# A nanobody interface with a carrier domain-containing protein

The target is a carrier domain-containing protein from unclassified Candidatus Omnitrophota.

Target sequence: MEKKLKFIIANCCQIEPSVVGGDAGINATPNWDSFGHLQIMVCVEQEFGVVLDTKTIAQLTSYKDILKYLKTGKKKNGK

Starting nanobody, numbered sequentially along the chain: DVQLQASGGGSVQAGGSLRLSCVASQNIVNKYAMGWYRQVPGSQRERVALIGSGRILYAGSVEGRFTISRDNAKNSIYLQMNNLKPEDSAVYYCRANGLDSYWGQGTQVTVSS

Folding the sequences together gives this model.
Amino acid sequence: MEKKLKFIIANCCQIEPSVVGGDAGINATPNWDSFGHLQIMVCVEQEFGVVLDTKTIAQLTSYKDILKYLKTGKKKNGK
Amino acid sequence: DVQLQASGGGSVQAGGSLRLSCVASQNIVNKYAMGWYRQVPGSQRERVALIGSGRILYAGSVEGRFTISRDNAKNSIYLQMNNLKPEDSAVYYCRANGLDSYWGQGTQVTVSS
């Protein structure tokens, strides 16, 4: 799970998987802007077989948040 | 390995239309974020359009003029380019992005005044 998510982010942002860490996120990682974020979300949906609505996409703005969502199966946490 | 074959480029006058096609060698178009990029010499590849999971995004410079679409049965994506301008001249690349990233060879689009 972690390895796959790091590869997805790295490919979408055109960086090495090894630099995708706990602080990776929108506007904090090179090329992780609005366009890159949508690319990441689409790839996460396809690879992990999940459906992400617009609210969830807007909330999952970091590697850490995405990984937590995938591990727990939670779509949202009430925010 | 996945291979992407882009075609449909050519020369047109400003205001003209072209349709680009990209066919993948395997059934991956519904499994990957598919997109079109373009590049002029000396610049980075610019993101043009993205399609995946029922979502479409365009660069602001092409919105309203370009339409990305896909045909899962033909394992293909398309870019319909209308009202072309000289600044749209570039090599256009299709891309499949997922766990791995694959690029097509590129197809030249040239728009004359």

All structures here are computed, and every effect on binding is a model's judgement of the predicted interface, not a measurement.

## CDR2 and its surroundings

The first step, R55G/Y58H, sharply lowers predicted affinity. In the starting design, Arg55 of CDR2 hydrogen-bonds to the backbone of target Leu52 and rests against target Ile57, while binder Tyr58 only grazes target Phe35. Glycine has no side chain to make either of arginine's contacts, and the variant cannot be placed reliably on the target. The starting sequence remains the working design.

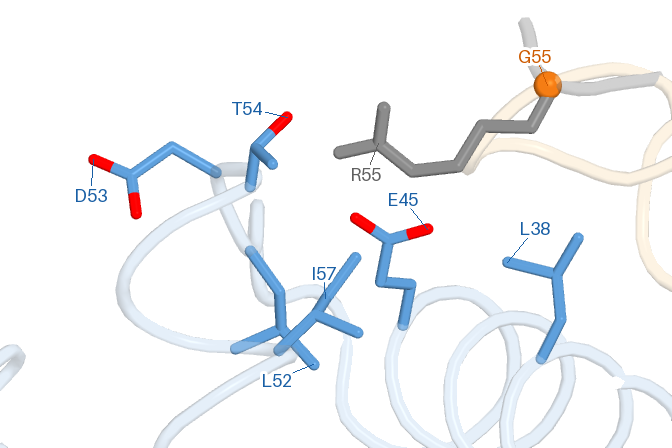
R55G laid onto the earlier pose near target Glu45, Leu52 and Ile57, with the old side chain gray, the new one orange and target residues blue. Each close-up shows one of several predicted models, with close polar atoms joined by dashes; the description keeps to bonds found in a majority of the models.

L50G/R55E/S101D is also a far poorer predicted binder, with no dependable pose. It removes the packing of CDR2 Leu50 against target Phe35 and Gln39, reverses the charge at binder position 55, and replaces CDR3 Ser101, which lay against target Asn11. Any of the three could contribute.

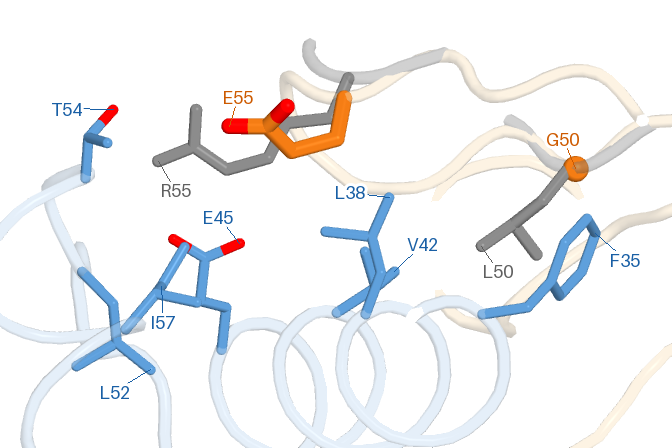
R55E and L50G laid onto the earlier pose, with target Phe35, Leu38, Glu45 and Leu52.

R55D/N97Y is predicted to impair binding severely. Aspartate is short and cannot donate arginine's hydrogen bond, and tyrosine adds bulk where CDR3 Asn97 lightly touched target Asn11, Cys12, Gln39 and Cys43. The model finds no convincing arrangement for the complex.

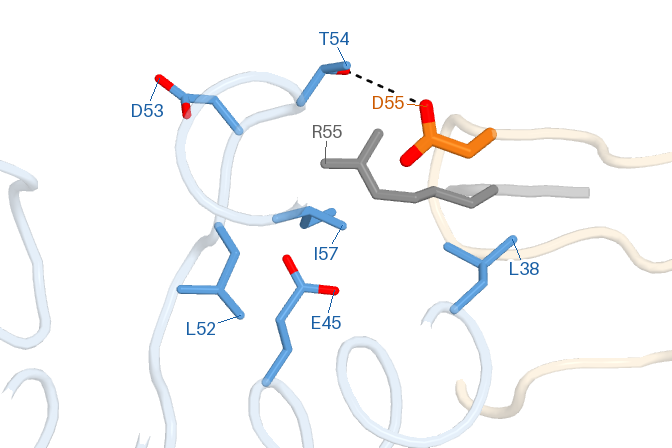
R55D beside target Glu45, Leu52 and Ile57.

With S53I/R55D/Y58H, predicted affinity again falls steeply, and the pose is uncertain. Isoleucine cannot reproduce the side-chain hydrogen bonding of CDR2 Ser53, which bonded to target Gln46 and lay against target Glu45. All four variants share the loss of binder Arg55, which suggests that it anchors the loop, although it is never changed alone. None is retained.

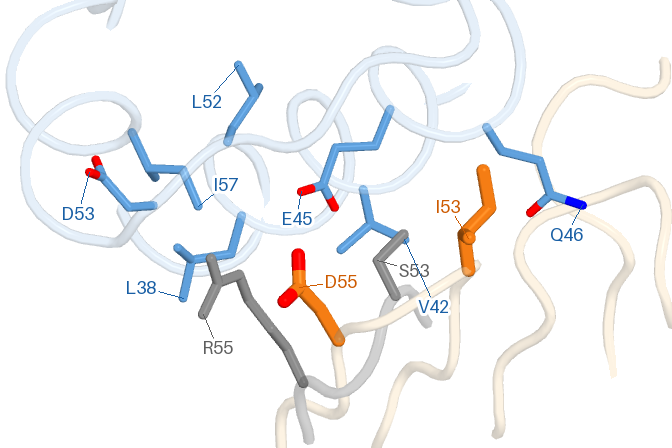
R55D and S53I with target Glu45, Gln46, Leu52 and Ile57.

## The loops along the target helices

A33P/D100G is predicted to be harmless, though no help. In CDR1, Ala33 barely reached target Val42 and Cys43, whereas the proline ring packs against both and against target Gln46. CDR3 position 100 stays at the margin, near target Asn11. The added packing brings no net benefit, and the working design stands.

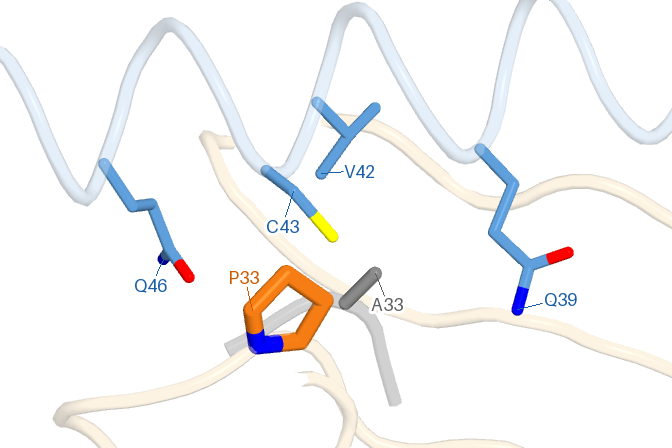
A33P with target Gln39, Val42, Cys43 and Gln46.

Predicted affinity holds roughly level after L99D/D100N/S101K, all in CDR3. Leu99 had packed against target Lys4, Phe7 and Glu47, with a backbone hydrogen bond to target Asn11. Neither Asp99 nor Lys101 keeps a steady contact, but Asn100 settles against that asparagine.

Elsewhere, binder Ser53 leaves target Glu45, binder Tyr32 meets target Glu47, and framework Arg47 gains hydrogen bonds to target Gln39 and the Cys12 backbone. These gains may offset the losses. The variant is not kept.

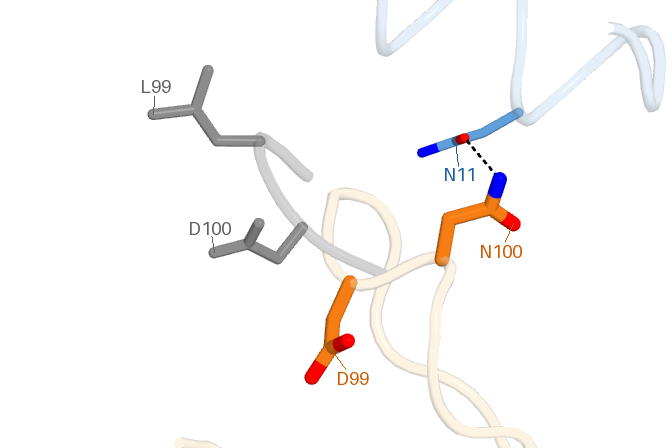
L99D and D100N near target Asn11, with the old binder laid onto the new pose.

L57F/L99Q likewise makes little predicted difference and is set aside. Phe57 in CDR2 covers target Phe35 and Leu38 as leucine did. Binder Gln99 still lies along target Lys4 and Phe7, and its backbone bonds to both Asn11 and Glu47, so a polar side chain can evidently be accommodated here.

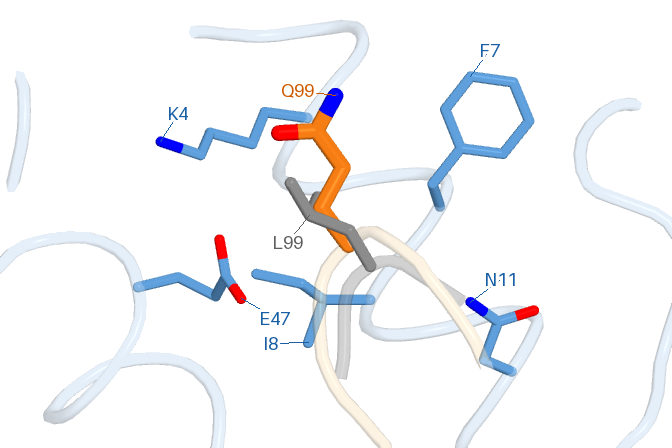
L99Q with target Lys4, Phe7, Asn11 and Glu47.

Three CDR2 substitutions, G52L/S53R/L57M, leave predicted binding about where it was. Leu52 packs against target Val42, which glycine only approached, and Met57 preserves the contacts with target Phe35 and Leu38. Arg53 lies along target Glu45 and Gln46, trading serine's bond to Gln46 for one to the Glu45 backbone. Binder Lys31, Gln44 and Arg45 also gain hydrogen bonds, yet the working design is not displaced.

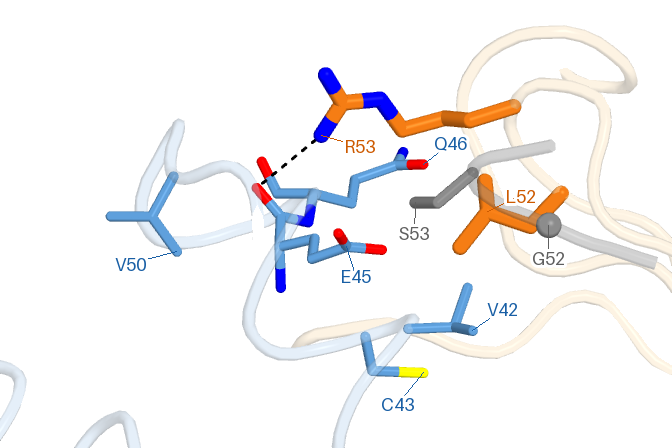
S53R and G52L with target Val42, Glu45 and Gln46.

A33R/Y58W/N97S is predicted to be very harmful, and no trustworthy pose emerges. Binder Ala33 faced target Val42 and Cys43, a largely nonpolar spot that may not accept a long, charged arginine. The larger ring at binder position 58 and the shorter side chain at 97, both previously in light contact, could also matter.

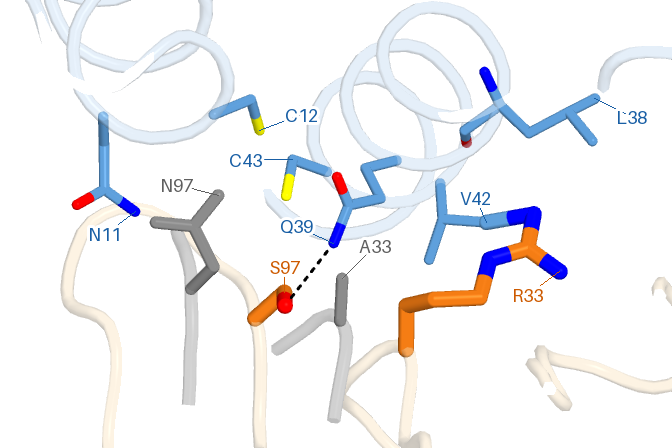
A33R and N97S with target Asn11, Gln39, Val42 and Cys43.

Y32G/L99F is neither a better nor a poorer predicted binder, and is not adopted. CDR1 position 32 only brushes target Gln46, with or without its ring. Binder Phe99 keeps leucine's contacts and adds a backbone hydrogen bond to target Glu47, while binder Ser53 loses its packing on target Glu45.

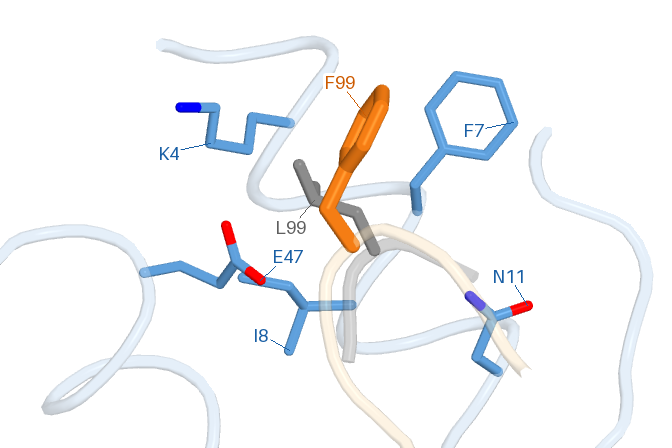
L99F with target Lys4, Phe7, Asn11 and Glu47.

## The face around target Val42, Gln46 and Glu47

With S53N/G98R, predicted affinity rises, and the variant becomes the working design. Binder Asn53 packs against target Val42 and hydrogen-bonds to Glu45, where serine had bonded to Gln46. In CDR3, Gly98 offered only a backbone bond to target Asn11. Arg98 instead forms a salt bridge with target Glu47, lies against Gln46 and bonds to its backbone. Both substitutions bring hydrogen-bond donors to the acidic end of this helix, a plausible source of the gain, though their shares cannot be separated.

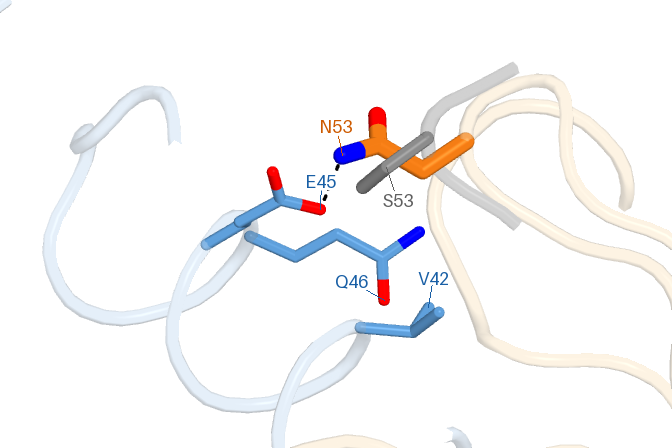
S53N with target Val42, Glu45 and Gln46.

L57A/L99I is predicted to improve binding further and is carried forward. Binder Ala57 still touches target Phe35 but no longer reaches Leu38. Binder Ile99 makes the same contacts as leucine, with target Lys4, Phe7, Asn11 and Glu47. The contacts do not explain the improvement, but a large side chain at position 57 appears unnecessary.

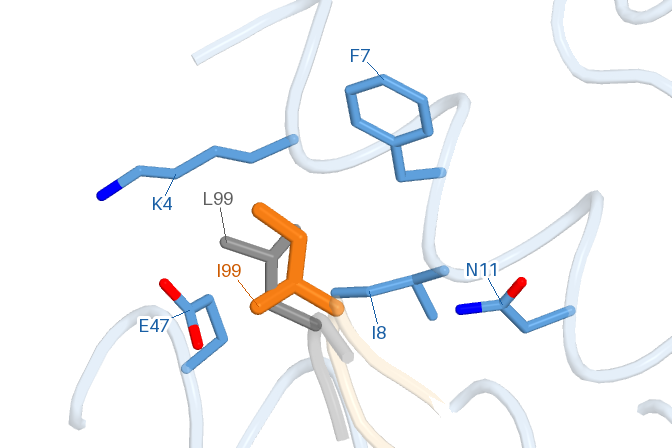
L99I with target Lys4, Phe7, Asn11 and Glu47.

The CDR1 pair K31H/Y32H has no appreciable predicted effect and is dropped. Binder position 31 only skims target Gln46. Position 32 now bonds to that glutamine through its backbone, which histidine supplies as well as tyrosine does.

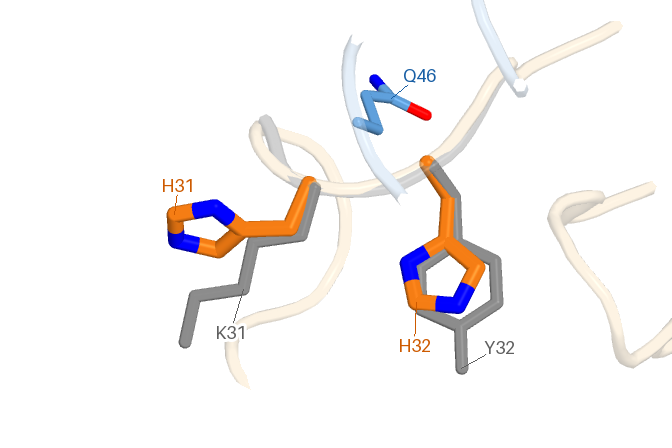
Y32H and K31H beside target Gln46.

A33V/N97L is predicted to be harmless but no improvement, so the working design stays. Binder Val33 extends alanine's packing from target Val42 to Cys43 but loses a backbone bond to Gln46. Binder Leu97 sits firmly against target Asn11, Cys12, Gln39 and Cys43, which asparagine barely touched. The framework gains hydrogen bonds through Gln44 and Arg47, while CDR2 loses packing on target Leu38 and Val42. Filling the centre seems to redistribute contact more than add to it.

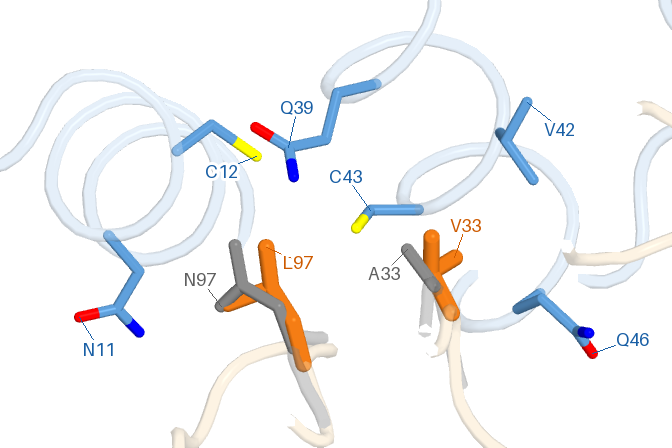
N97L and A33V with target Asn11, Cys12, Gln39, Val42, Cys43 and Gln46.

Predicted affinity falls heavily with N53Y/S101H. Binder Asn53, as modelled in the working design, packs against target Val42 and Gln46 and hydrogen-bonds to both Glu45 and Gln46. Tyrosine makes only glancing contact, and binder Ala33 also loses its backbone bond to target Gln46. Binder His101 gains packing and a hydrogen bond at target Asn11, so the lost bonds around position 53 are the likelier cause. The variant is discarded.

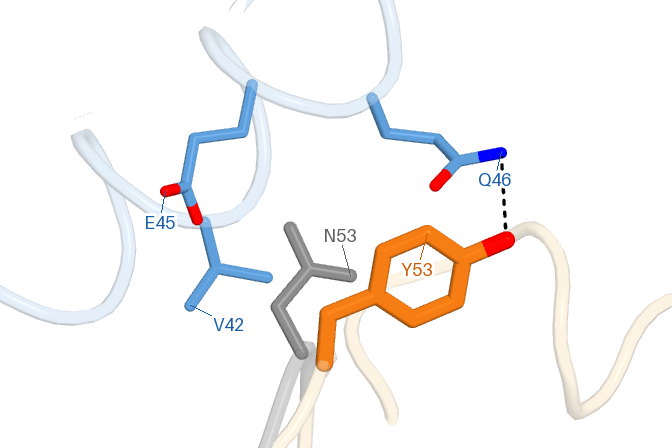
N53Y with target Val42, Glu45 and Gln46.

N30D/I99L/D100Y gives a better predicted binder, which takes over as the working design. The restored Leu99 has the same partners as isoleucine. CDR1 Asp30 and CDR3 Tyr100, like their predecessors, barely reach target Gln46 and Asn11, respectively. The one new contact is a hydrogen bond from unchanged binder Asn97 to target Gln39. A small adjustment of CDR3 may be responsible, but no single substitution can be credited.

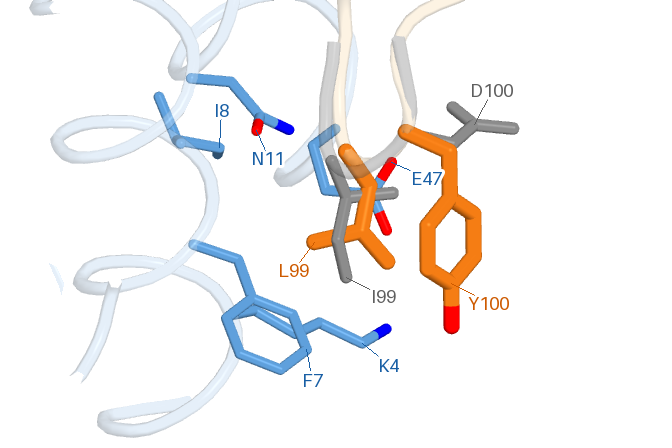
I99L and D100Y with target Lys4, Phe7, Asn11 and Glu47.

N53S/R98N is predicted to impair binding greatly and is not kept. Binder Ser53 retains the hydrogen bond to target Glu45 but none of asparagine's contacts with Val42 or Gln46. Binder Asn98, short and neutral, loses the salt bridge to target Glu47 and the bond to the Gln46 backbone, and merely grazes Ile8, Asn11 and Cys43. The result supports the value of Asn53 and Arg98 as a pair.

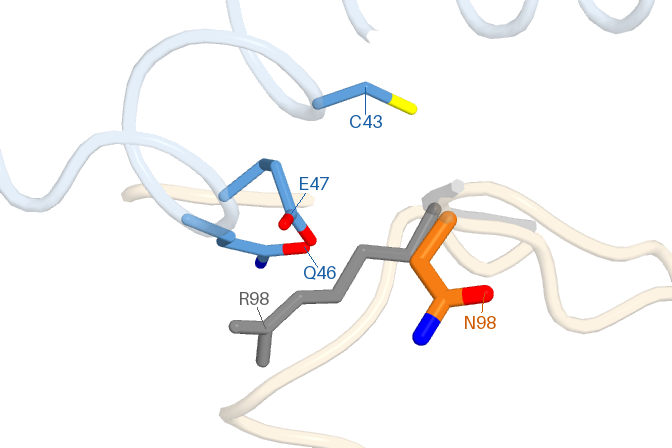
R98N with target Cys43, Gln46 and Glu47.

V29I/K31H leaves predicted affinity essentially unchanged, and the working design with it. CDR1 position 29 has no lasting target contact with either side chain, and position 31 remains at the fringe of target Gln46.

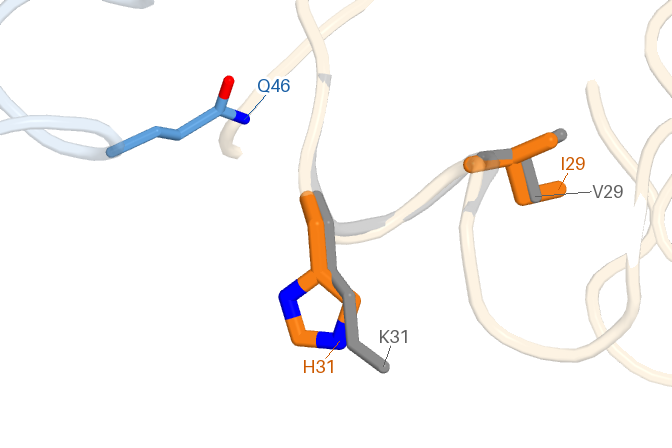
K31H and V29I with target Gln46.

D30G/G52D is a much poorer predicted binder and is rejected. Binder Gly30 gives up only a faint contact with target Gln46. Binder Asp52 packs against target Val42 but brings a negative charge close to Glu45. Binder Asn53 loses its hold on both of those residues, and Tyr32 loses its backbone bond to target Gln46. Since leucine was tolerated at binder position 52 in an earlier background, charge repulsion is a more likely cause than size.

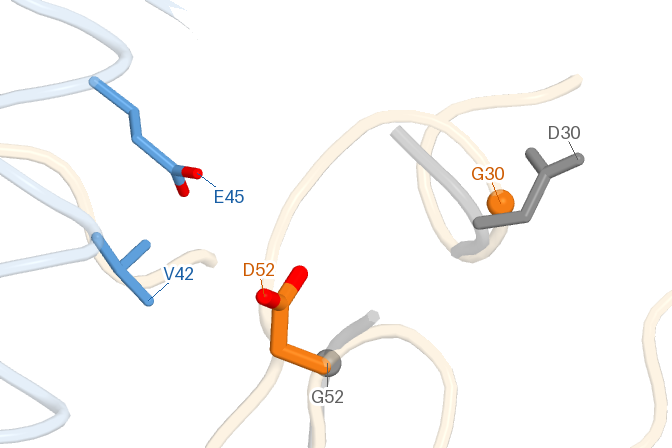
G52D and D30G with target Val42 and Glu45, the old binder laid onto the new pose.

## What the target asks of a binder

The best design carries N30D/S53N/L57A/G98R/D100Y relative to the start. It is a far better predicted binder, with a confidently modelled interface.

Final sequence: DVQLQASGGGSVQAGGSLRLSCVASQNIVDKYAMGWYRQVPGSQRERVALIGNGRIAYAGSVEGRFTISRDNAKNSIYLQMNNLKPEDSAVYYCRANRLYSYWGQGTQVTVSS

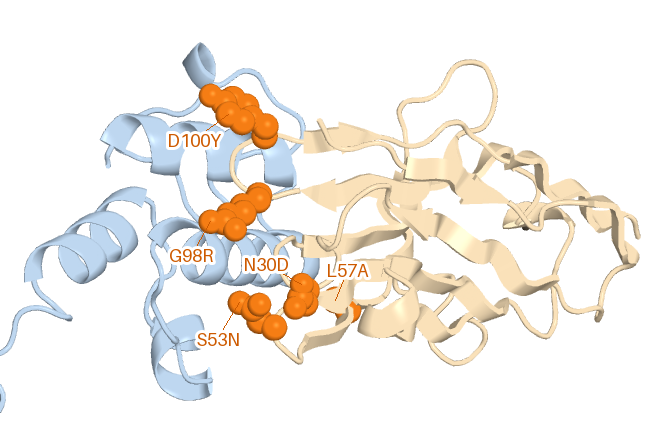
The final complex, with the target pale blue, the binder pale orange and side chains that differ from the start as orange spheres.

The predictions favor hydrogen-bond donors and positive charge facing target Glu45, Gln46 and Glu47. Binder Asn53 bonds to Glu45 and Gln46, and Arg98 pairs with Glu47. Binder Arg55 forms a salt bridge with Glu45 in the final model while also holding the target's Leu52 backbone and Ile57.

Nonpolar contact comes from binder Leu50 and Ala57 at target Phe35, Ala33 at target Val42, and Leu99 at target Phe7. Positions 57 and 99 accept varied side chains, and extra bulk there brings no predicted gain. The design also retains binder Tyr37 and Asn97 bonded to target Gln39, Arg47 paired with target Asp33, and Arg95 bonded to the target's Asn11 backbone.

The predictions argue against acidic residues at binder positions 52 and 55, loss of Arg55 or Arg98, isoleucine or tyrosine at 53, and arginine at 33. Each warning rests on variants with several substitutions, and so is an inference about the individual position.